# Side-chain substitutions in a minibinder against a single-stranded DNA-binding protein

Target, a single-stranded DNA-binding protein from a Geodermatophilaceae bacterium: MSLAVIDTNDVHLIGRLAEEPVHKTMPSGDAAVSFRLVVRRPPAAVRRQNTDSIECTSYRAATVKAAAGWAAGDVFEVHGALHRRFWRDGAATRSAYEVDVRTVRRVSRAPATKPRRSPVTTGAA

Starting minibinder, 89 residues: MSLAEILRLFREDPELREEFVAFMAKAYGMDPEAAEELRRFLLREGATEAEAEEFLDELGRRGVDINLSGFLLTMRNFIRRWRERRRRQ

Modelled complex:
Amino acid sequence: MSLAVIDTNDVHLIGRLAEEPVHKTMPSGDAAVSFRLVVRRPPAAVRRQNTDSIECTSYRAATVKAAAGWAAGDVFEVHGALHRRFWRDGAATRSAYEVDVRTVRRVSRAPATKPRRSPVTTGAA
Amino acid sequence: MSLAEILRLFREDPELREEFVAFMAKAYGMDPEAAEELRRFLLREGATEAEAEEFLDELGRRGVDINLSGFLLTMRNFIRRWRERRRRQ
């Protein structure tokens, strides 16, 4: 136990996969997978946007392998941490937040062709 | 392999450490200052994951796009490949 570890950065999401995952190769040659999770917001009378699209990345080999079988609309449960990423865009340095996935689990598969109520999901890797 | 164990290996083996710094500098296009910062980080005793994240955020502000999970993966895989090469000698 360390007294220096009092900060909390723990993200828990359940949502639907927006589209097929994007498989990436890091500059080091190591594999990663990124995916976008659509998560519904709690109901609010005045909001125009009812969902958030949240970027997630996993560096675990098991998750990279499993993600090859994921389909848009599949429902996942994600645990991880919110991390800021940086990259160069020409001369500028840009940044954005994403979830660094610790675990991810598919809770349900998308219906084949059936439009329905928004799914409620859980998942772990 | 924990961050502490990884850093101990880099601290105790100058050849491993210097080859890793060169590898990262080439892979991420690091300027000499960023490469020196990486070398200093690898020499630290007992850095926590929070301290590693702070260091990586600083590298990120210099355009090095890697987070803690990616960094740990990279270090572990580099060490594994390094040990395989030496075993063949």

The site comprises target strand residues Met26, Asp30, Ala31, Arg85, Phe86, Trp87, Arg88, Thr93 and Asp100, and loop residues Pro27, Ser28 and Tyr59. The binder meets it with helices 2, 4 and 5 and the loop joining the last two.

All structures and changes in binding described here are computed, not measured. Each mutant is built on the baseline, the best design so far, and compared with it.

## Arginine 81 to histidine

The histidine 81 mutant is predicted to bind neither better nor worse than the baseline. Arg81, in helix 5, only grazes target Asp30, and histidine makes no lasting contact. Binder Thr74 gains a hydrogen bond to that aspartate, with no net benefit. The baseline stands.

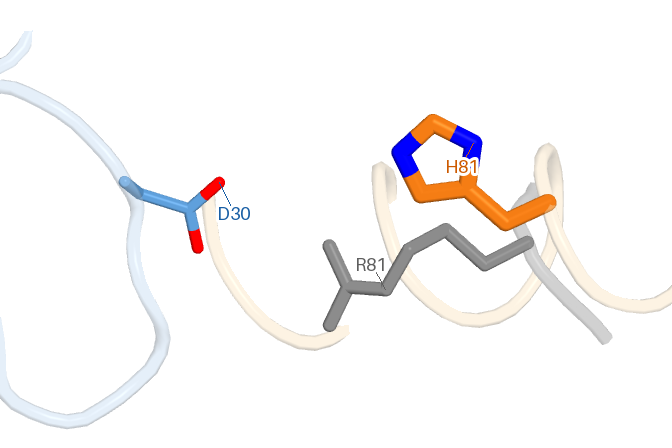
Arginine 81 to histidine near target Asp30, with the old side chain gray, the new one orange and target residues blue. Each close-up shows one of several predicted models, with close polar atoms joined by dashes; some don't hold up in repeat predictions, and the text doesn't count them.

## Serine 69 to leucine

With leucine in place of serine 69, the binder is expected to be weaker. Ser69, in helix 5, rests against target Tyr59 and hydrogen-bonds to target Asp100. Leucine is bulkier and cannot make that bond, which may explain why no reliable pose emerges.

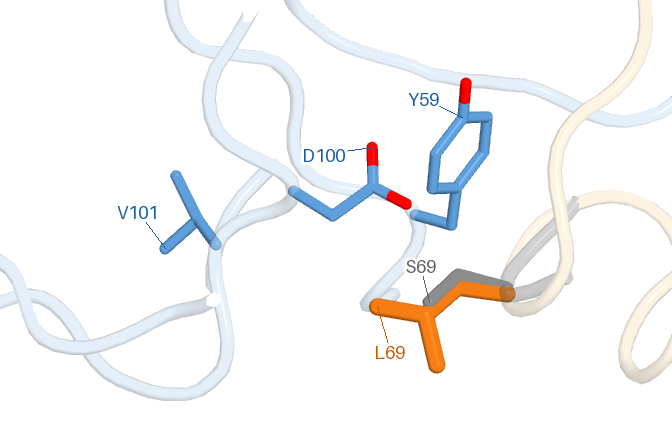
Serine 69 to leucine, with target Tyr59, Asp100 and Val101.

## Asparagine 67 to isoleucine and threonine 74 to glutamine

The binder carrying isoleucine 67 and glutamine 74 is a weaker predicted hit. Loop residue Asn67 lies against target Tyr59, while Thr74, in helix 5, skims target Met26, Ser28 and Asp30. The mutant's placement is uncertain, and the effects of losing polarity at 67 and adding length at 74 cannot be separated.

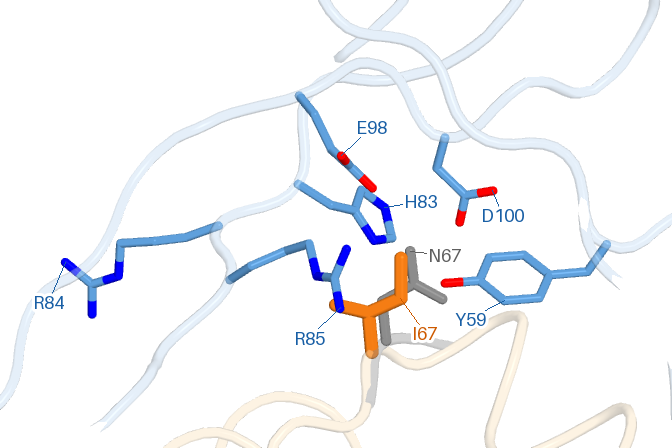
Asparagine 67 to isoleucine, with target residues including Tyr59, Arg85 and Asp100.

## Glycine 70 to methionine and leucine 73 to phenylalanine

Introducing methionine 70 and phenylalanine 73 gives much looser modelled binding. In helix 5, Gly70 lightly touches target Met26 and Tyr59, and Leu73 sits against target Asp30. Both substitutions add bulk, and the complex is no longer well defined. Crowding is plausible, though either could be responsible.

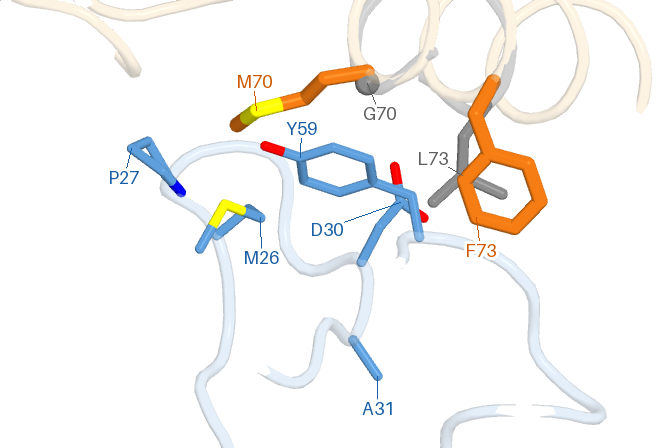
Glycine 70 to methionine and leucine 73 to phenylalanine, with target residues including Met26, Asp30 and Tyr59.

## Asparagine 67 to phenylalanine

By computation, phenylalanine 67 is a downgrade. Asparagine's contact with target Tyr59 gives way to an unresolved pose. Although aromatic rings can stack, this position may favor a smaller, polar side chain.

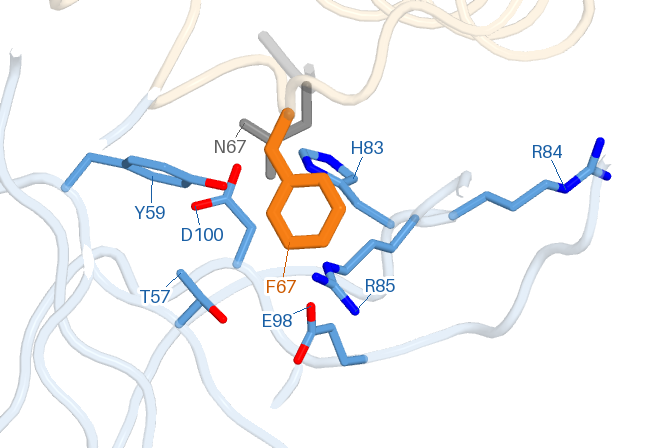
Asparagine 67 to phenylalanine, with target residues including Tyr59, Arg85 and Asp100.

## Arginine 62 to proline

The proline 62 mutant looks like a poorer binder in the prediction. Arg62 only brushes target Arg88, so there is little contact to lose, yet the mutant cannot be placed reliably. Proline lacks a backbone amide hydrogen and probably disturbs helix 4.

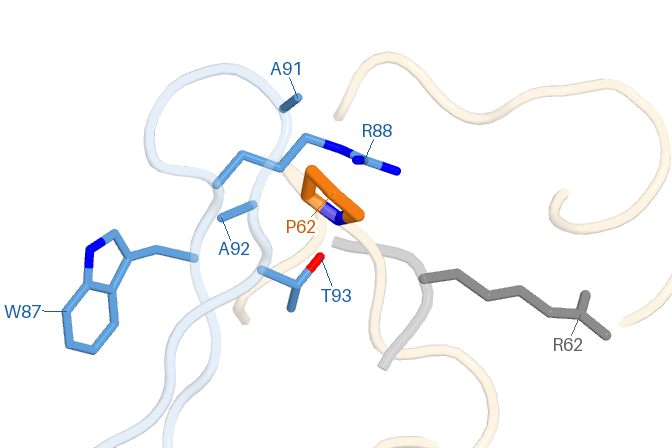
Arginine 62 to proline, overlaid on the baseline pose near target Trp87, Arg88 and Thr93.

## Serine 69 to arginine

Exchanging serine 69 for arginine leaves a far weaker predicted binder. Arginine could in principle pair with target Asp100, serine's hydrogen-bond partner, but no dependable pose results. Together with the leucine mutant, this suggests that the space beside target Tyr59 is too tight for a large side chain.

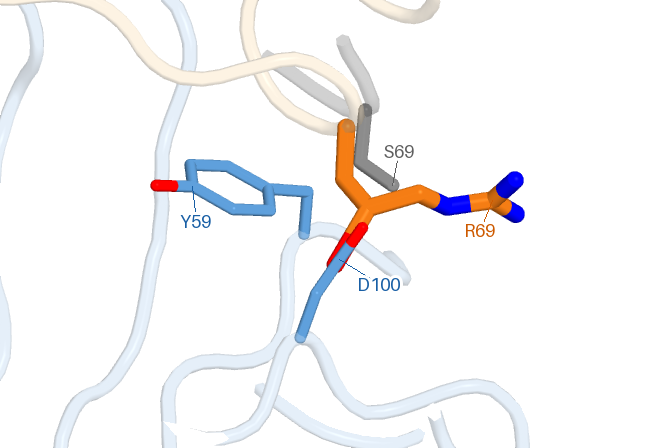
Serine 69 to arginine, with target Tyr59 and Asp100.

## Aspartate 57 to glutamine and asparagine 67 to threonine

With glutamine 57 and threonine 67, the design is a stronger predicted hit. Asp57, in helix 4, grazes target Arg84 and Phe86, and glutamine grazes only Phe86. Thr67 hydrogen-bonds to target Tyr59, where asparagine merely packed. That bond is an attractive explanation, but neither substitution is tested alone. Both enter the baseline.

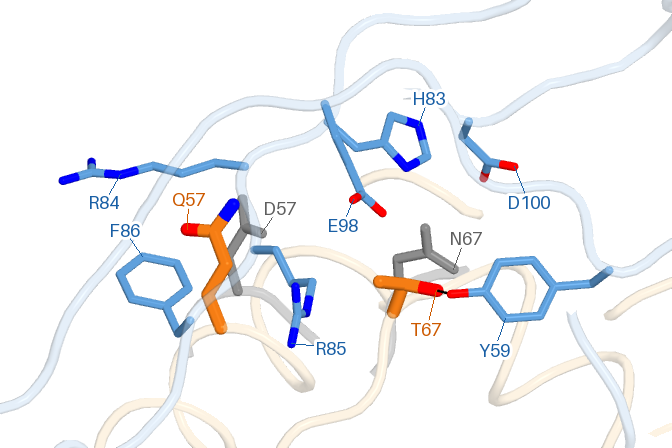
Aspartate 57 to glutamine and asparagine 67 to threonine, with target residues including Tyr59, Arg84 and Phe86.

## Alanine 27 to aspartate and tyrosine 28 to aspartate

When aspartate is introduced at both 27 and 28, computed binding loosens sharply. Binder Ala27 and Tyr28, in helix 2, both lie against target Pro27, and the mutant has no settled pose. Carboxylates are likely to be poor partners for proline's nonpolar ring, although their separate effects are unknown.

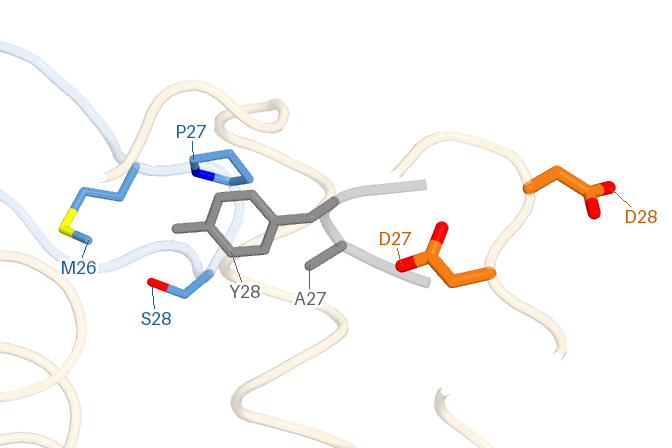
Alanine 27 and tyrosine 28 to aspartate, overlaid on the baseline pose near target Met26, Pro27 and Ser28.

## Aspartate 65 to tyrosine

Modelling marks tyrosine 65 as an upgrade. Loop residue Asp65 forms a salt bridge with target Arg85 and contacts target Trp87. Tyrosine gives up the bridge but lies across target Phe86, Trp87, Arg88 and Thr93, hydrogen-bonding to Thr93. Binder Thr74 also gains hydrogen bonds to target Ser28 and Asp30. A broad ring with a polar tip appears to suit this partly aromatic surface better than a charge does. Tyr65 joins the baseline.

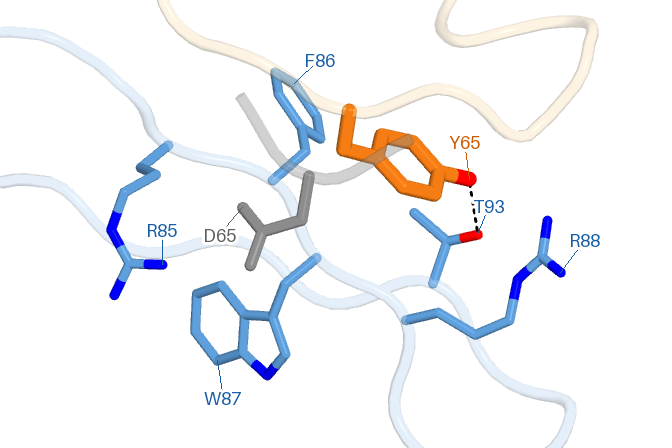
Aspartate 65 to tyrosine, with target Arg85, Phe86, Trp87, Arg88 and Thr93.

## Tyrosine 28 to phenylalanine

The phenylalanine 28 mutant is predicted to be a much worse binder. It keeps the ring that meets target Pro27, yet its position on the target becomes uncertain. The missing hydroxyl seems to matter, but the contacts do not show why.

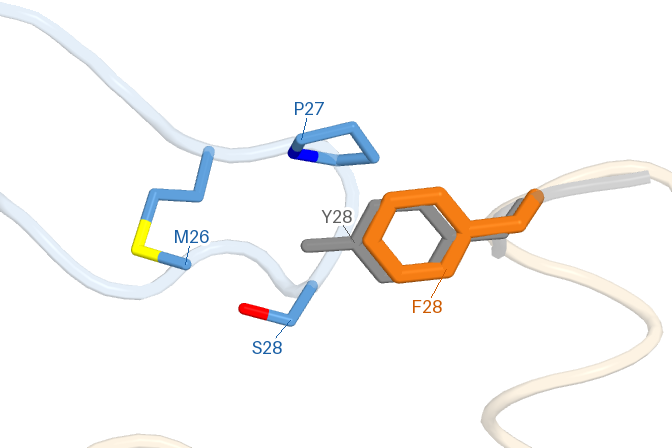
Tyrosine 28 to phenylalanine, overlaid on the baseline pose near target Met26, Pro27 and Ser28.

## Threonine 74 to valine

With valine replacing threonine 74, the design is expected to bind much like the baseline. Threonine hydrogen-bonds to target Ser28 and Asp30, whereas the similarly shaped valine rests against target Met26 and Ser28. The bonds may be worth little, or the added packing may offset their loss. Thr74 is retained.

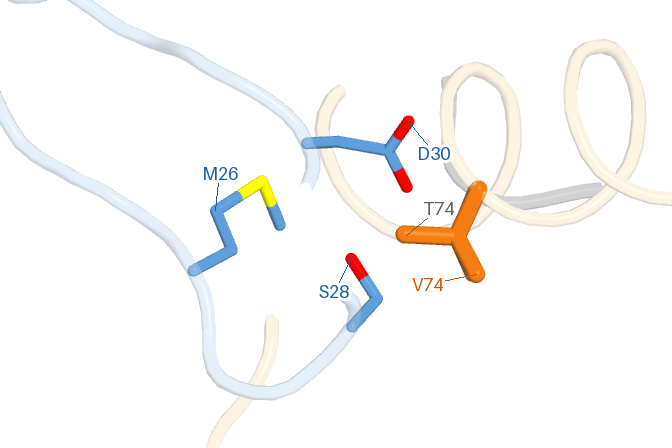
Threonine 74 to valine, with target Met26, Ser28 and Asp30.

## Leucine 73 to lysine and asparagine 77 to leucine

The binder bearing lysine 73 and leucine 77 is a far weaker hit in the model. Leu73 contacts target Asp30 and Tyr59, and Asn77, a turn further along helix 5, hydrogen-bonds to Asp30. The mutant adopts a different pose in which neither new residue stays in touch with the target. Lost packing, the lost bond or both could be the cause.

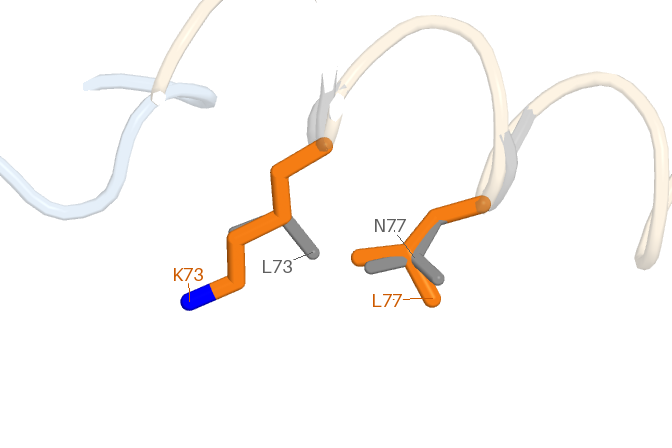
Leucine 73 to lysine and asparagine 77 to leucine, with the baseline binder overlaid on the new pose and no target residue near enough to draw.

## Phenylalanine 23 to leucine

Introducing leucine at position 23 greatly loosens predicted binding. Phe23, in helix 2, presses against target Ser28, and the mutant finds no convincing pose. Leucine is also hydrophobic, so the size or flatness of the ring probably matters, either at the interface or within the binder's fold.

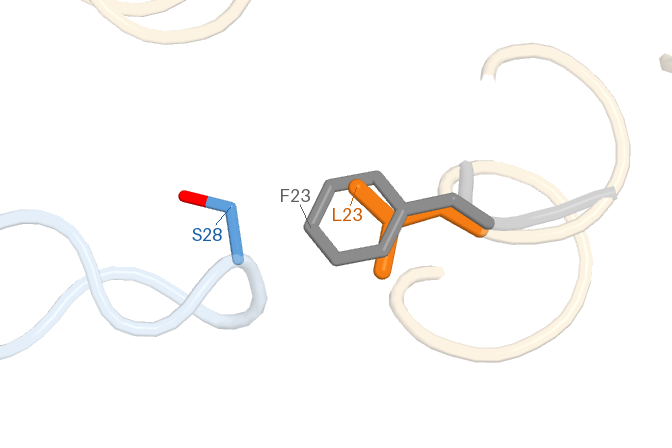
Phenylalanine 23 to leucine, overlaid on the baseline pose near target Ser28.

## Tyrosine 65 to histidine

Histidine 65 is computed to be a large downgrade, and the complex becomes ill defined. Its smaller, more polar ring probably cannot cover target Phe86, Trp87 and Arg88 while reaching Thr93 for a hydrogen bond, as tyrosine does.

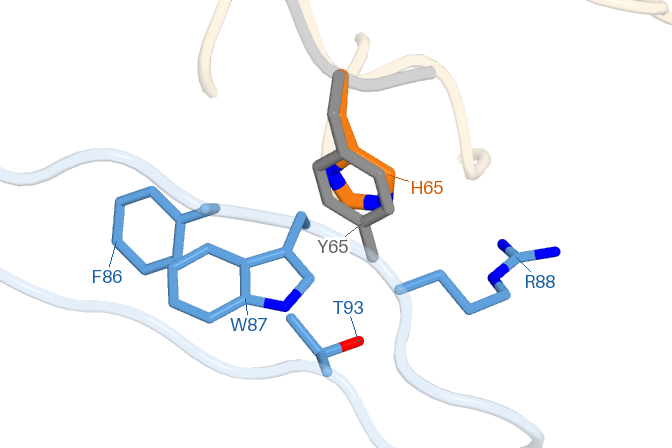
Tyrosine 65 to histidine, overlaid on the baseline pose near target Phe86, Trp87, Arg88 and Thr93.

## Tyrosine 28 to isoleucine

The isoleucine 28 mutant looks far worse than the baseline in predicted binding. The ring that rests on target Pro27 is gone, and no trustworthy pose remains. As with phenylalanine, hydrophobicity alone does not appear to replace tyrosine.

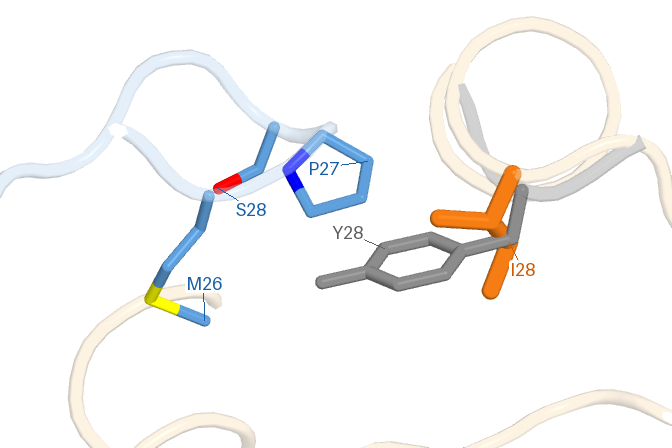
Tyrosine 28 to isoleucine, overlaid on the baseline pose near target Met26, Pro27 and Ser28.

## Glycine 70 to glutamate

Replacing glycine 70 with glutamate yields a much weaker modelled binder. Glutamate packs against target Met26 and Tyr59, which glycine only skims. However, binder Ile66 loses target Met26, and binder Thr67 loses both its bond to target Tyr59 and its contact with target Arg85. The added side chain seems to wedge the neighboring loop away, consistent with the earlier mutant containing methionine 70.

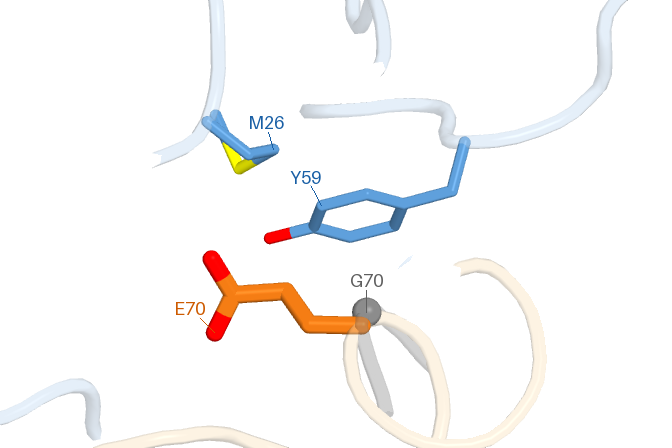
Glycine 70 to glutamate, with target Met26 and Tyr59.

## Glycine 60 to valine

With valine 60, the binder is a stronger predicted hit. Gly60, in helix 4, has no persistent target contact, whereas valine packs against target Phe86. This nonpolar contact apparently outweighs the accompanying loss of the hydrogen bond between binder Thr74 and target Ser28. Val60 is carried forward.

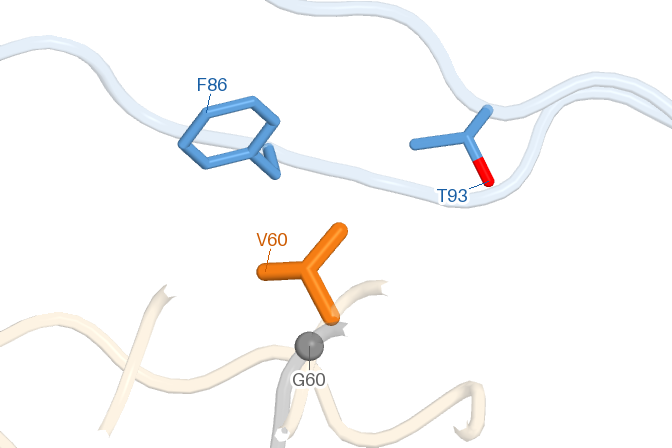
Glycine 60 to valine, with target Phe86 and Thr93.

## Final design and requirements of the site

The best design combines Gln57, Val60, Tyr65 and Thr67. It is predicted to bind far better than the starting design, with a confidently modelled interface.

Final sequence: MSLAEILRLFREDPELREEFVAFMAKAYGMDPEAAEELRRFLLREGATEAEAEEFLQELVRRGVYITLSGFLLTMRNFIRRWRERRRRQ

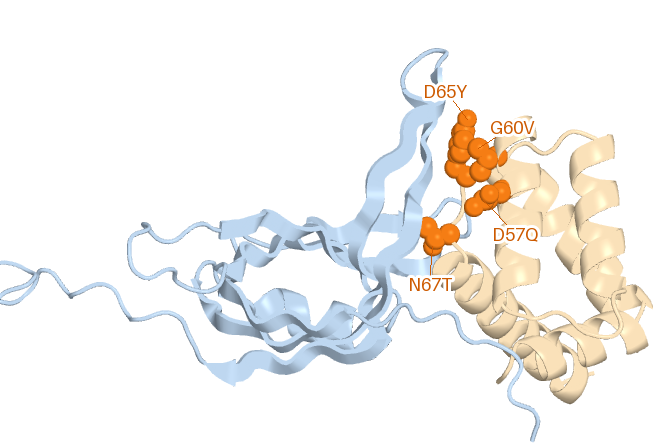
The final complex, with the target pale blue, the binder pale orange and the side chains that differ from the start as orange spheres.

Along the target strand bearing Phe86, the predictions favor a compact hydrophobe at binder position 60 and tyrosine at 65, which in the final model hydrogen-bonds to both target Arg88 and Thr93. Around target Tyr59 and Asp100, they favor small hydroxyl-bearing residues, Thr67 and Ser69, although Thr67 is tested only alongside Gln57. Binder Ile66 covers target Met26, and Gly70 appears to let the loop approach closely.

Against target Pro27 and Ser28, the models favor the aromatic rings of binder Phe23 and Tyr28, with Ala27 beside them. At target Asp30, they favor keeping the binder's nonpolar Leu73 and hydrogen-bonding Asn77. Positions 74 and 81 tolerate valine and histidine, respectively.

The predictions disfavor large side chains at 67, 69 and 70, proline at 62, histidine at 65, paired acidic residues facing target Pro27, and even conservative substitutions at 23 and 28.